# Antibody Fv substitutions against a DUF4375 protein

The target is a DUF4375 domain-containing protein from Rhodobacterales.

Target sequence: MDYPAICREAFALVDDIGNGAFNNEFSERGTLATTVEVAMPVLAIFRQLNPDDPNSITDAQSRLFKIASAEQGVFSRYPALAAFALGESIVVQ

Starting Fv, numbered sequentially along each chain: VH: QVQLVQSGAEVKKPGSSVKVSCKASGYTSTNTVISWVRQAPGQGLEWIGGILIKFDSANYNAKFQGRVTITVDKSTTTAYMELSSLRSEDTAVYFCARLTLLRGGIVADVWGQGTTVTVSS VL: DIQMTQSPSSLSASVGDRVTITCKASQSISNYLAWYQQKPGKAPKFLIYAADTRASGVPDRFSGSGSGTDFTLTISSLQPEDFATYFCQQLYRAPYTFGQGTKLEIK

In silico complex, binder last:
Amino acid sequence: MDYPAICREAFALVDDIGNGAFNNEFSERGTLATTVEVAMPVLAIFRQLNPDDPNSITDAQSRLFKIASAEQGVFSRYPALAAFALGESIVVQ
Amino acid sequence: QVQLVQSGAEVKKPGSSVKVSCKASGYTSTNTVISWVRQAPGQGLEWIGGILIKFDSANYNAKFQGRVTITVDKSTTTAYMELSSLRSEDTAVYFCARLTLLRGGIVADVWGQGTTVTVSS
Amino acid sequence: DIQMTQSPSSLSASVGDRVTITCKASQSISNYLAWYQQKPGKAPKFLIYAADTRASGVPDRFSGSGSGTDFTLTISSLQPEDFATYFCQQLYRAPYTFGQGTKLEIK
Repeated sequence: MDYPAICREAFALVDDIGNGAFNNEFSERGTLATTVEVAMPVLAIFRQLNPDDPNSITDAQSRLFKIASAEQGVFSRYPALAAFALGESIVVQ
Repeated sequence: QVQLVQSGAEVKKPGSSVKVSCKASGYTSTNTVISWVRQAPGQGLEWIGGILIKFDSANYNAKFQGRVTITVDKSTTTAYMELSSLRSEDTAVYFCARLTLLRGGIVADVWGQGTTVTVSS
Repeated sequence: DIQMTQSPSSLSASVGDRVTITCKASQSISNYLAWYQQKPGKAPKFLIYAADTRASGVPDRFSGSGSGTDFTLTISSLQPEDFATYFCQQLYRAPYTFGQGTKLEIK
């Protein structure tokens, strides 16, 4: 699993939510609620992630799974990030 | 090639708990997600939650939060669903299913045979 | 929660008939929709994902279409083994709700 691709997709998800990419699919939730419920938690996970520490990787994957398993429509657009949330191993460059 | 085999039928009294097992055979990967779905008599299907075996990480339908616990025994590749404070409306067939990541979402492509739980006084 | 409403609730048809079952979401789910077949006393069987893509081994008489809120499952020429109950499921956001089902019976 390509760690830079995972990171690119995580930040793309955050940016896309902030730019209203999912507004038509969030109907009553809107950009602000989606930012709080999805984008901010994803960002926090990646800011805390140390790719050189296997325990940090496992912790990030576990936390990300809880979000991703509840937000399949959002996460399915980010295949490397989704696979990481399902516990696939990463390759750190 | 994967089979999911569930534990047998249960008859329970209101207020008690039930624990249903789901053993995966023919596949031993810890990257497997097992989900739980129930079907009340003559009713549709209801998603309960799921667990990623590798991390023992579970997510739940908020309707069941506080009453349901999903766990796993990695050594036997067996998932468990425990539902507490049982009520008559919890009478249902409980299915486990393996999730597969496909384009367009994570779908349940392999199902267990179902476990009938009857809650009666 | 995203509500899924199927139509009709039941349907009588003959072998060889073309059947259309619809599923409507209470909000847009893009194409994150699956269809399942369930026979009495059995677990559901996976048929369609991404609204329009057949699962491996599913006969080509089964087809799905739709995006957004309105989805259809079509069986182009019914076979005896197709008499079952059919469910849709939205896969966009938890809880991953199912439609109430459509029972397809022999006429």

All structures and binding effects described here are computed predictions, not measurements.

## Heavy F55Y/S57V with light Y92E

This mutant is predicted to engage the target far less strongly than the parent, here the starting Fv. In the parent, heavy F55 lies against target T58, Q61, S62 and G87, heavy S57 hydrogen-bonds to target S62, and light Y92 hydrogen-bonds to target E25. The mutant has no reliable docking geometry. Removing the serine hydroxyl or placing a carboxylate beside target E25 could hurt, but the effects cannot be separated.

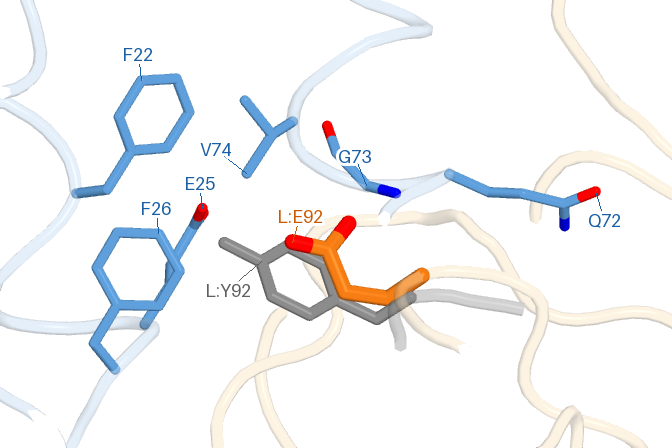
Light Y92E is overlaid on the parent pose near target E25, F26 and G73, with the old side chain gray, the new one orange and target residues blue. Dashes in these pictures mark polar contacts in a single prediction; the discussion ignores those that don't recur across predictions.

## Heavy G105I

When heavy G105I is modeled, the stability of the complex is essentially unaffected. This CDR-H3 glycine makes no persistent target contact, and isoleucine only grazes target Q72, while heavy S57 and L101 lose packing against target S62 and L86, respectively. The extra bulk seems to buy little, and the parent stays.

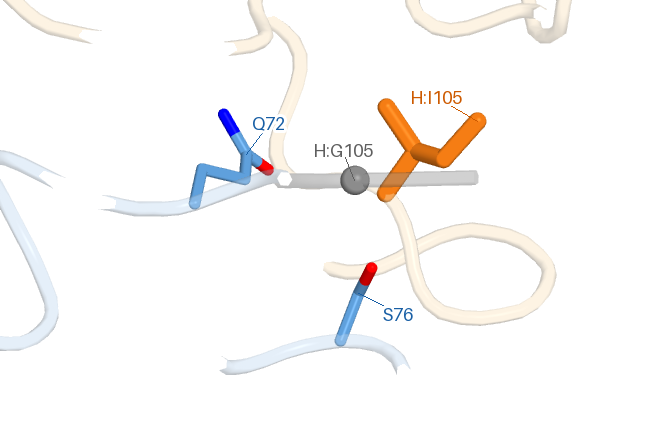
Heavy G105I is shown with target Q72 and S76.

## Heavy N59P

After heavy N59P, the Fv is expected to bind much more loosely. The CDR-H2 asparagine hydrogen-bonds to target S69. Proline cannot replace that bond and also constrains the backbone. Either could matter, though the mutant cannot be placed well enough to tell.

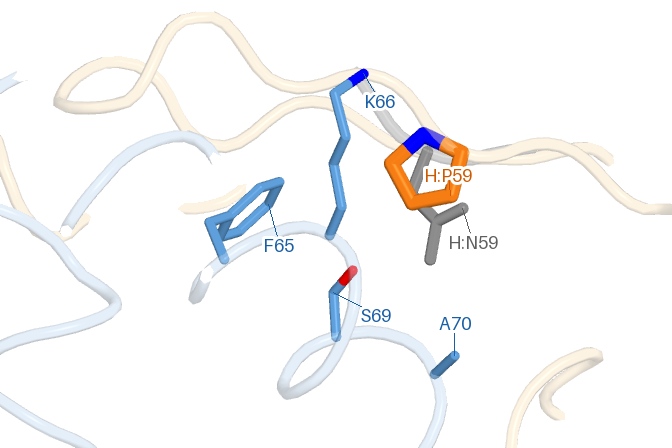
Heavy N59P is overlaid on the parent pose beside target F65, K66 and S69.

## Heavy L52F/F55Y/V107T

With heavy L52F/F55Y/V107T, predicted binding is sharply down against the parent. Heavy L52 normally rests on target F65 and L86, near the surface covered by heavy F55, whereas heavy V107 has no lasting contact. Enlarging both CDR-H2 residues may crowd this patch, but no dependable pose emerges and no single substitution can be blamed.

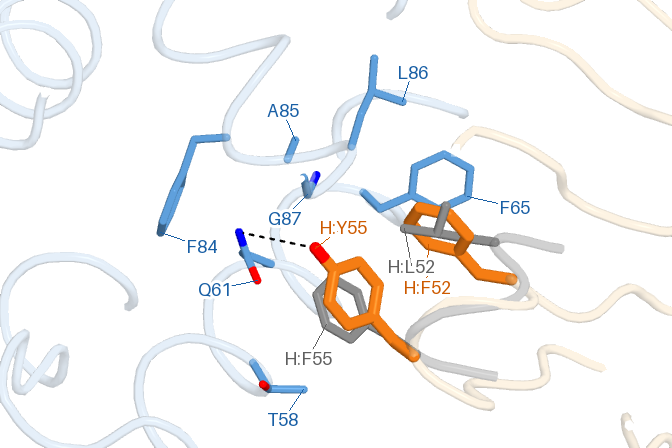
Heavy L52F and F55Y are shown with target Q61, F65, L86 and G87.

## Heavy L52V

The heavy L52V mutant is predicted to engage the target much less strongly than the parent does. Its docking is uncertain. Valine remains hydrophobic but is shorter and branches closer to the backbone, so it may not reach target F65 and L86 as leucine does.

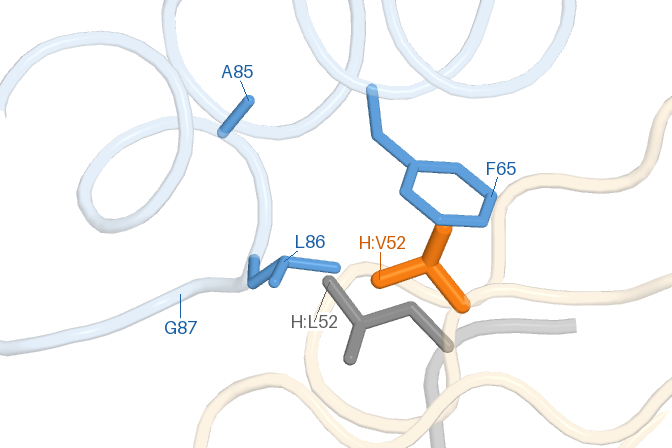
Heavy L52V is overlaid on the parent pose near target F65 and L86.

## Heavy I106V

When heavy I106V is modeled, the complex is strongly destabilized. The CDR-H3 isoleucine touches target Q72 and L86, and its backbone hydrogen-bonds to that glutamine. Trimming a methyl group might loosen the packing, but without a credible mutant pose the contacts do not explain so large a loss.

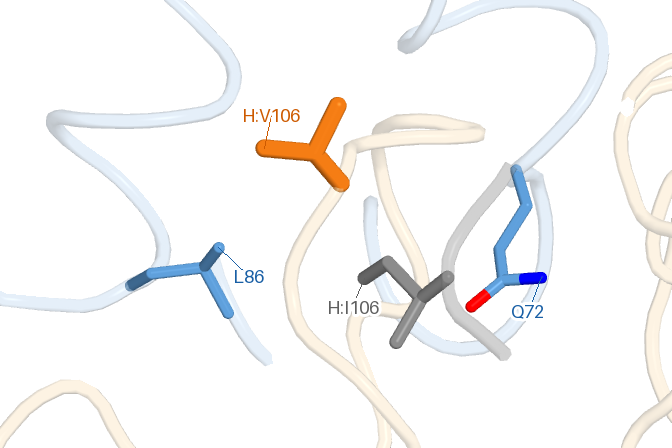
Heavy I106V is overlaid on the parent pose with target Q72 and L86.

## Light Y92D

After light Y92D, the Fv is predicted to bind far more loosely. The CDR-L3 tyrosine lies against target E25 and G73, hydrogen-bonds to E25, and pairs its backbone with that of target Q72 and G73. The mutant finds no convincing placement. Aspartate probably gives up packing and repels target E25, as glutamate may have done in the earlier combination.

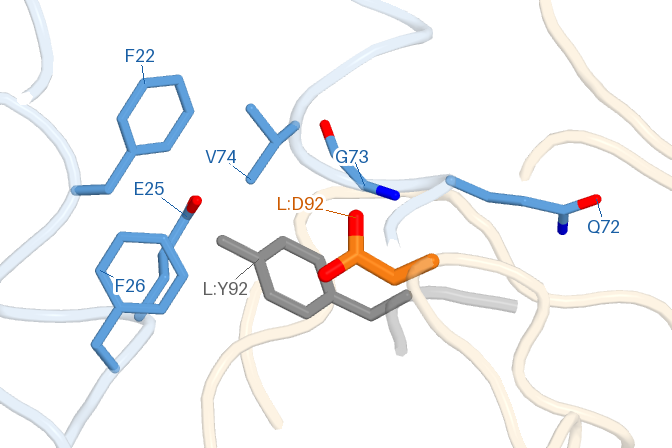
Light Y92D is overlaid on the parent pose near target E25, Q72 and G73.

## Light Y92L

With light Y92L, predicted binding is up, and this mutant becomes the parent. Leucine loses the hydrogen bond to target E25 but still rests against it and keeps the backbone pairing with target Q72 and G73. An uncharged packing surface apparently matters more here than the hydroxyl.

Elsewhere, heavy N31 reaches target G87, heavy L101 trades target L86 for A82 and A83, and light Y32 loses contact with target S76.

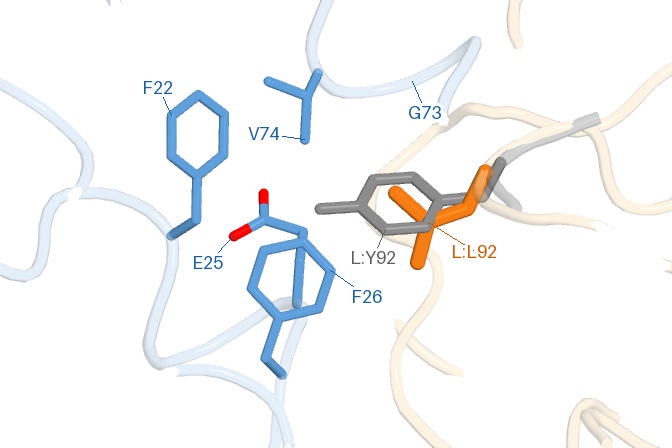
Light Y92L is shown with target E25, F26 and G73.

## Heavy S57L

The heavy S57L mutant is expected to engage the target far less strongly than its parent. The serine hydrogen-bonds to the backbone of target S62 and sits against F65 on the same helix. Leucine lacks the hydroxyl and may be too large for that close approach, although the mutant's pose is unresolved.

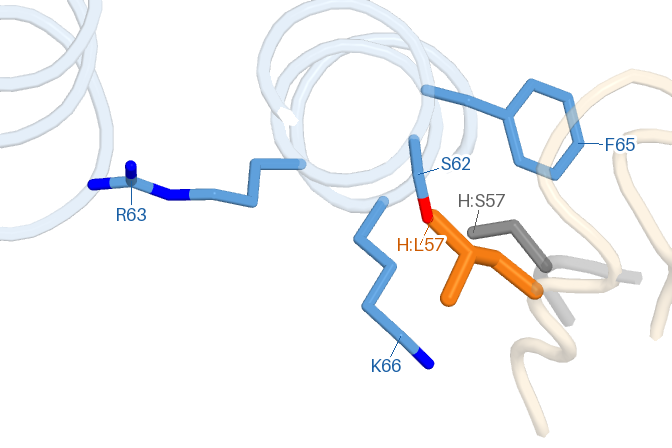
Heavy S57L is overlaid on the parent pose beside target S62, F65 and K66.

## Heavy I106S

When heavy I106S is modeled, the complex is stabilized, and the substitution joins light Y92L in the parent. Serine itself holds no persistent contact, giving up isoleucine's interactions with target Q72. Instead, heavy T100 and the backbone of heavy L101 hydrogen-bond to that glutamine. Heavy N31 moves from target G87 to L86, and heavy L101 leaves target A82 and A83.

A small polar residue may let CDR-H3 settle differently. Smaller size alone is an unlikely explanation, since valine fared badly, albeit in an earlier parent.

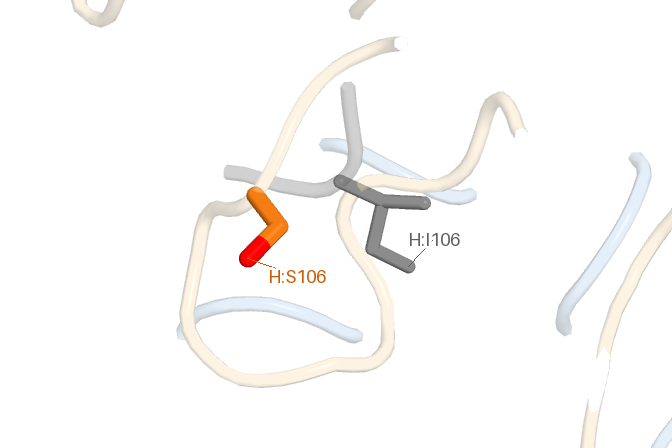
Heavy I106S is shown with the old binder overlaid on the new pose and no target residue close enough to draw.

## Heavy F55H with light Y32N/L92F

After heavy F55H and light Y32N/L92F, the Fv is predicted to bind more tightly, and all three substitutions pass into the parent. Heavy H55 stays against target T58 and Q61 and adds a hydrogen bond to Q61, releasing target S62 and G87. In CDR-L1, light N32 hydrogen-bonds to target S76, replacing tyrosine's bonds to target G73 and R77. Light F92 covers target F26 and G73 as well as E25, with backbone bonds to target Q72 and G73.

The pose also shifts, returning heavy N31 to target G87 and heavy L101 to target A82 and A83, while heavy T100 and L101 lose their bonds to target Q72. Better polar matching and broader aromatic packing are both plausible, but no substitution is tested alone.

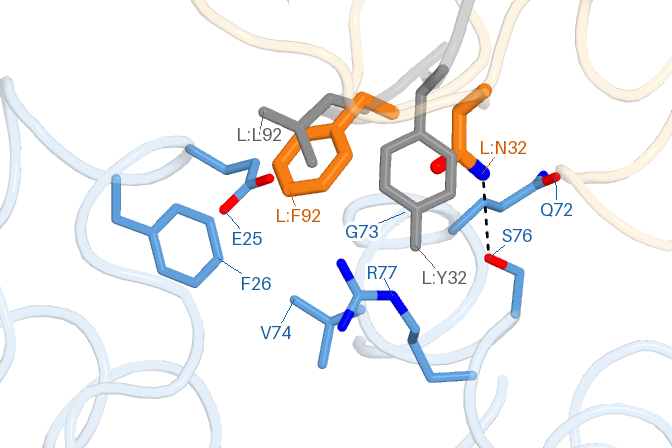
Light L92F and Y32N are shown with target E25, F26, G73 and S76.

## Heavy T100V/L101W/S106Y

With this CDR-H3 combination, predicted binding is down against the parent. Heavy V100 loses threonine's contact with target I90. Heavy W101 keeps target A82 and L86 but exchanges A83 and S89 for Q72, F75 and S76. Heavy S106, in the current parent, bonds to target Q72 through both side chain and backbone; tyrosine keeps only the backbone bond while leaning on target F65, Q72 and L86. The added aromatic surface apparently fails to repay what the group loses.

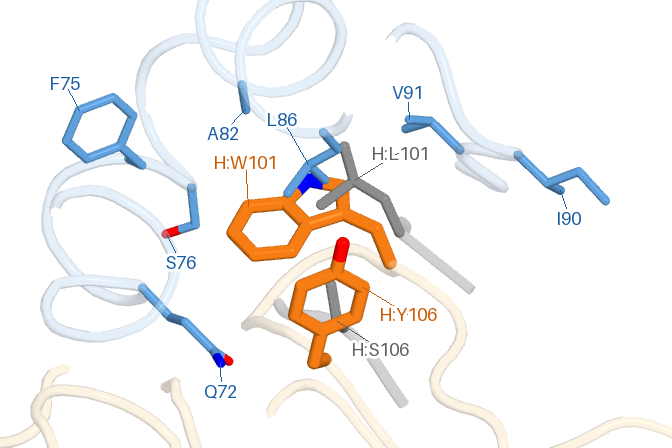
Heavy L101W and S106Y are shown with target Q72, F75, A82 and L86.

## Heavy L102F

The heavy L102F mutant is predicted to engage the target less strongly than the parent. Leucine only brushes target I90, and phenylalanine makes no stable contact. Neighboring heavy L101 also loses target A83, suggesting an indirect cost through the loop.

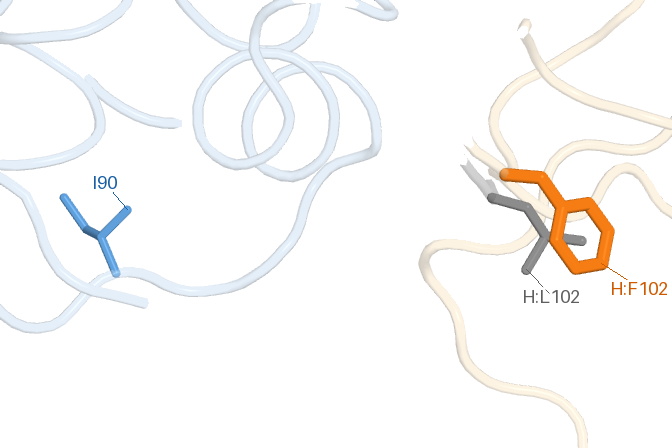
Heavy L102F is shown with target I90.

## Light R93N

When light R93N is modeled, the complex is greatly destabilized. The CDR-L3 arginine lies against target R29 and E71, despite sharing R29's charge, and asparagine retains only E71. Heavy N31, H55 and L101 lose target G87, T58 and A82, respectively, although heavy L101 and S106 gain packing against target Q72. Arginine's reach, and perhaps its attraction to target E71, seem to outweigh the repulsion.

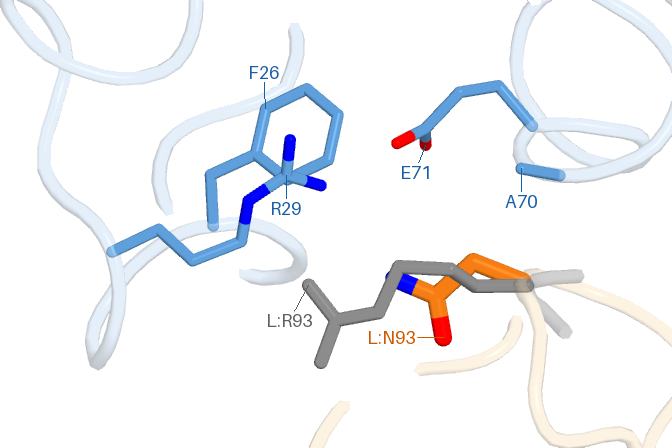
Light R93N is shown with target R29 and E71.

## Heavy L101D

After heavy L101D, the Fv is expected to bind much more loosely. Leucine covers target A82, A83, L86 and S89, a mostly nonpolar patch. The mutant has no trustworthy pose, but burying a carboxylate there would probably be costly.

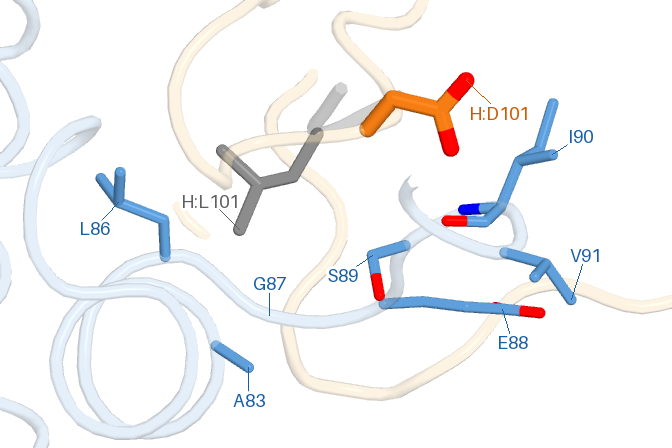
Heavy L101D is overlaid on the parent pose near target A83, L86 and S89.

## What the target wants from a binder

The best design carries heavy F55H/I106S and light Y32N/Y92F. It is predicted to bind far better than the start, with a confidently modeled interface.

Final Fv: VH: QVQLVQSGAEVKKPGSSVKVSCKASGYTSTNTVISWVRQAPGQGLEWIGGILIKHDSANYNAKFQGRVTITVDKSTTTAYMELSSLRSEDTAVYFCARLTLLRGGSVADVWGQGTTVTVSS VL: DIQMTQSPSSLSASVGDRVTITCKASQSISNNLAWYQQKPGKAPKFLIYAADTRASGVPDRFSGSGSGTDFTLTISSLQPEDFATYFCQQLFRAPYTFGQGTKLEIK

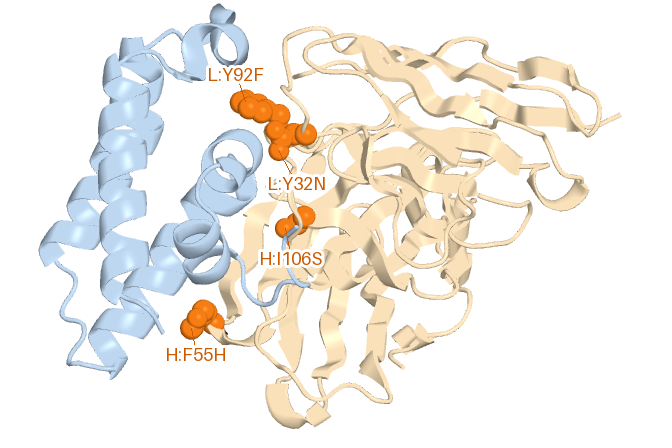
The final complex is shown with the target pale blue, the binder pale orange and side chains that differ from the start as orange spheres.

On the light chain, the predictions favor a CDR-L3 that hydrogen-bonds along the target backbone between S69 and G73, through the main chain of light F92 and A94 and the side chain of light Y96. Light 92 suits a hydrophobic side chain beside target E25, and light 93 favors arginine. Light N32 supplies a bond to target S76, though it is supported only in combination.

On the heavy chain, they favor leucines at 52 and 101 for the nonpolar surface around target F65 and L86, serines at 57 and 106, and asparagine at 59 facing target S69. Heavy H55 pairs with target Q61, again with support only in combination.

The predictions argue against acids at light 92 or heavy 101, shortening heavy L52 or light R93, proline at heavy 59, valine at heavy 106, and extra bulk at heavy 57 or 102.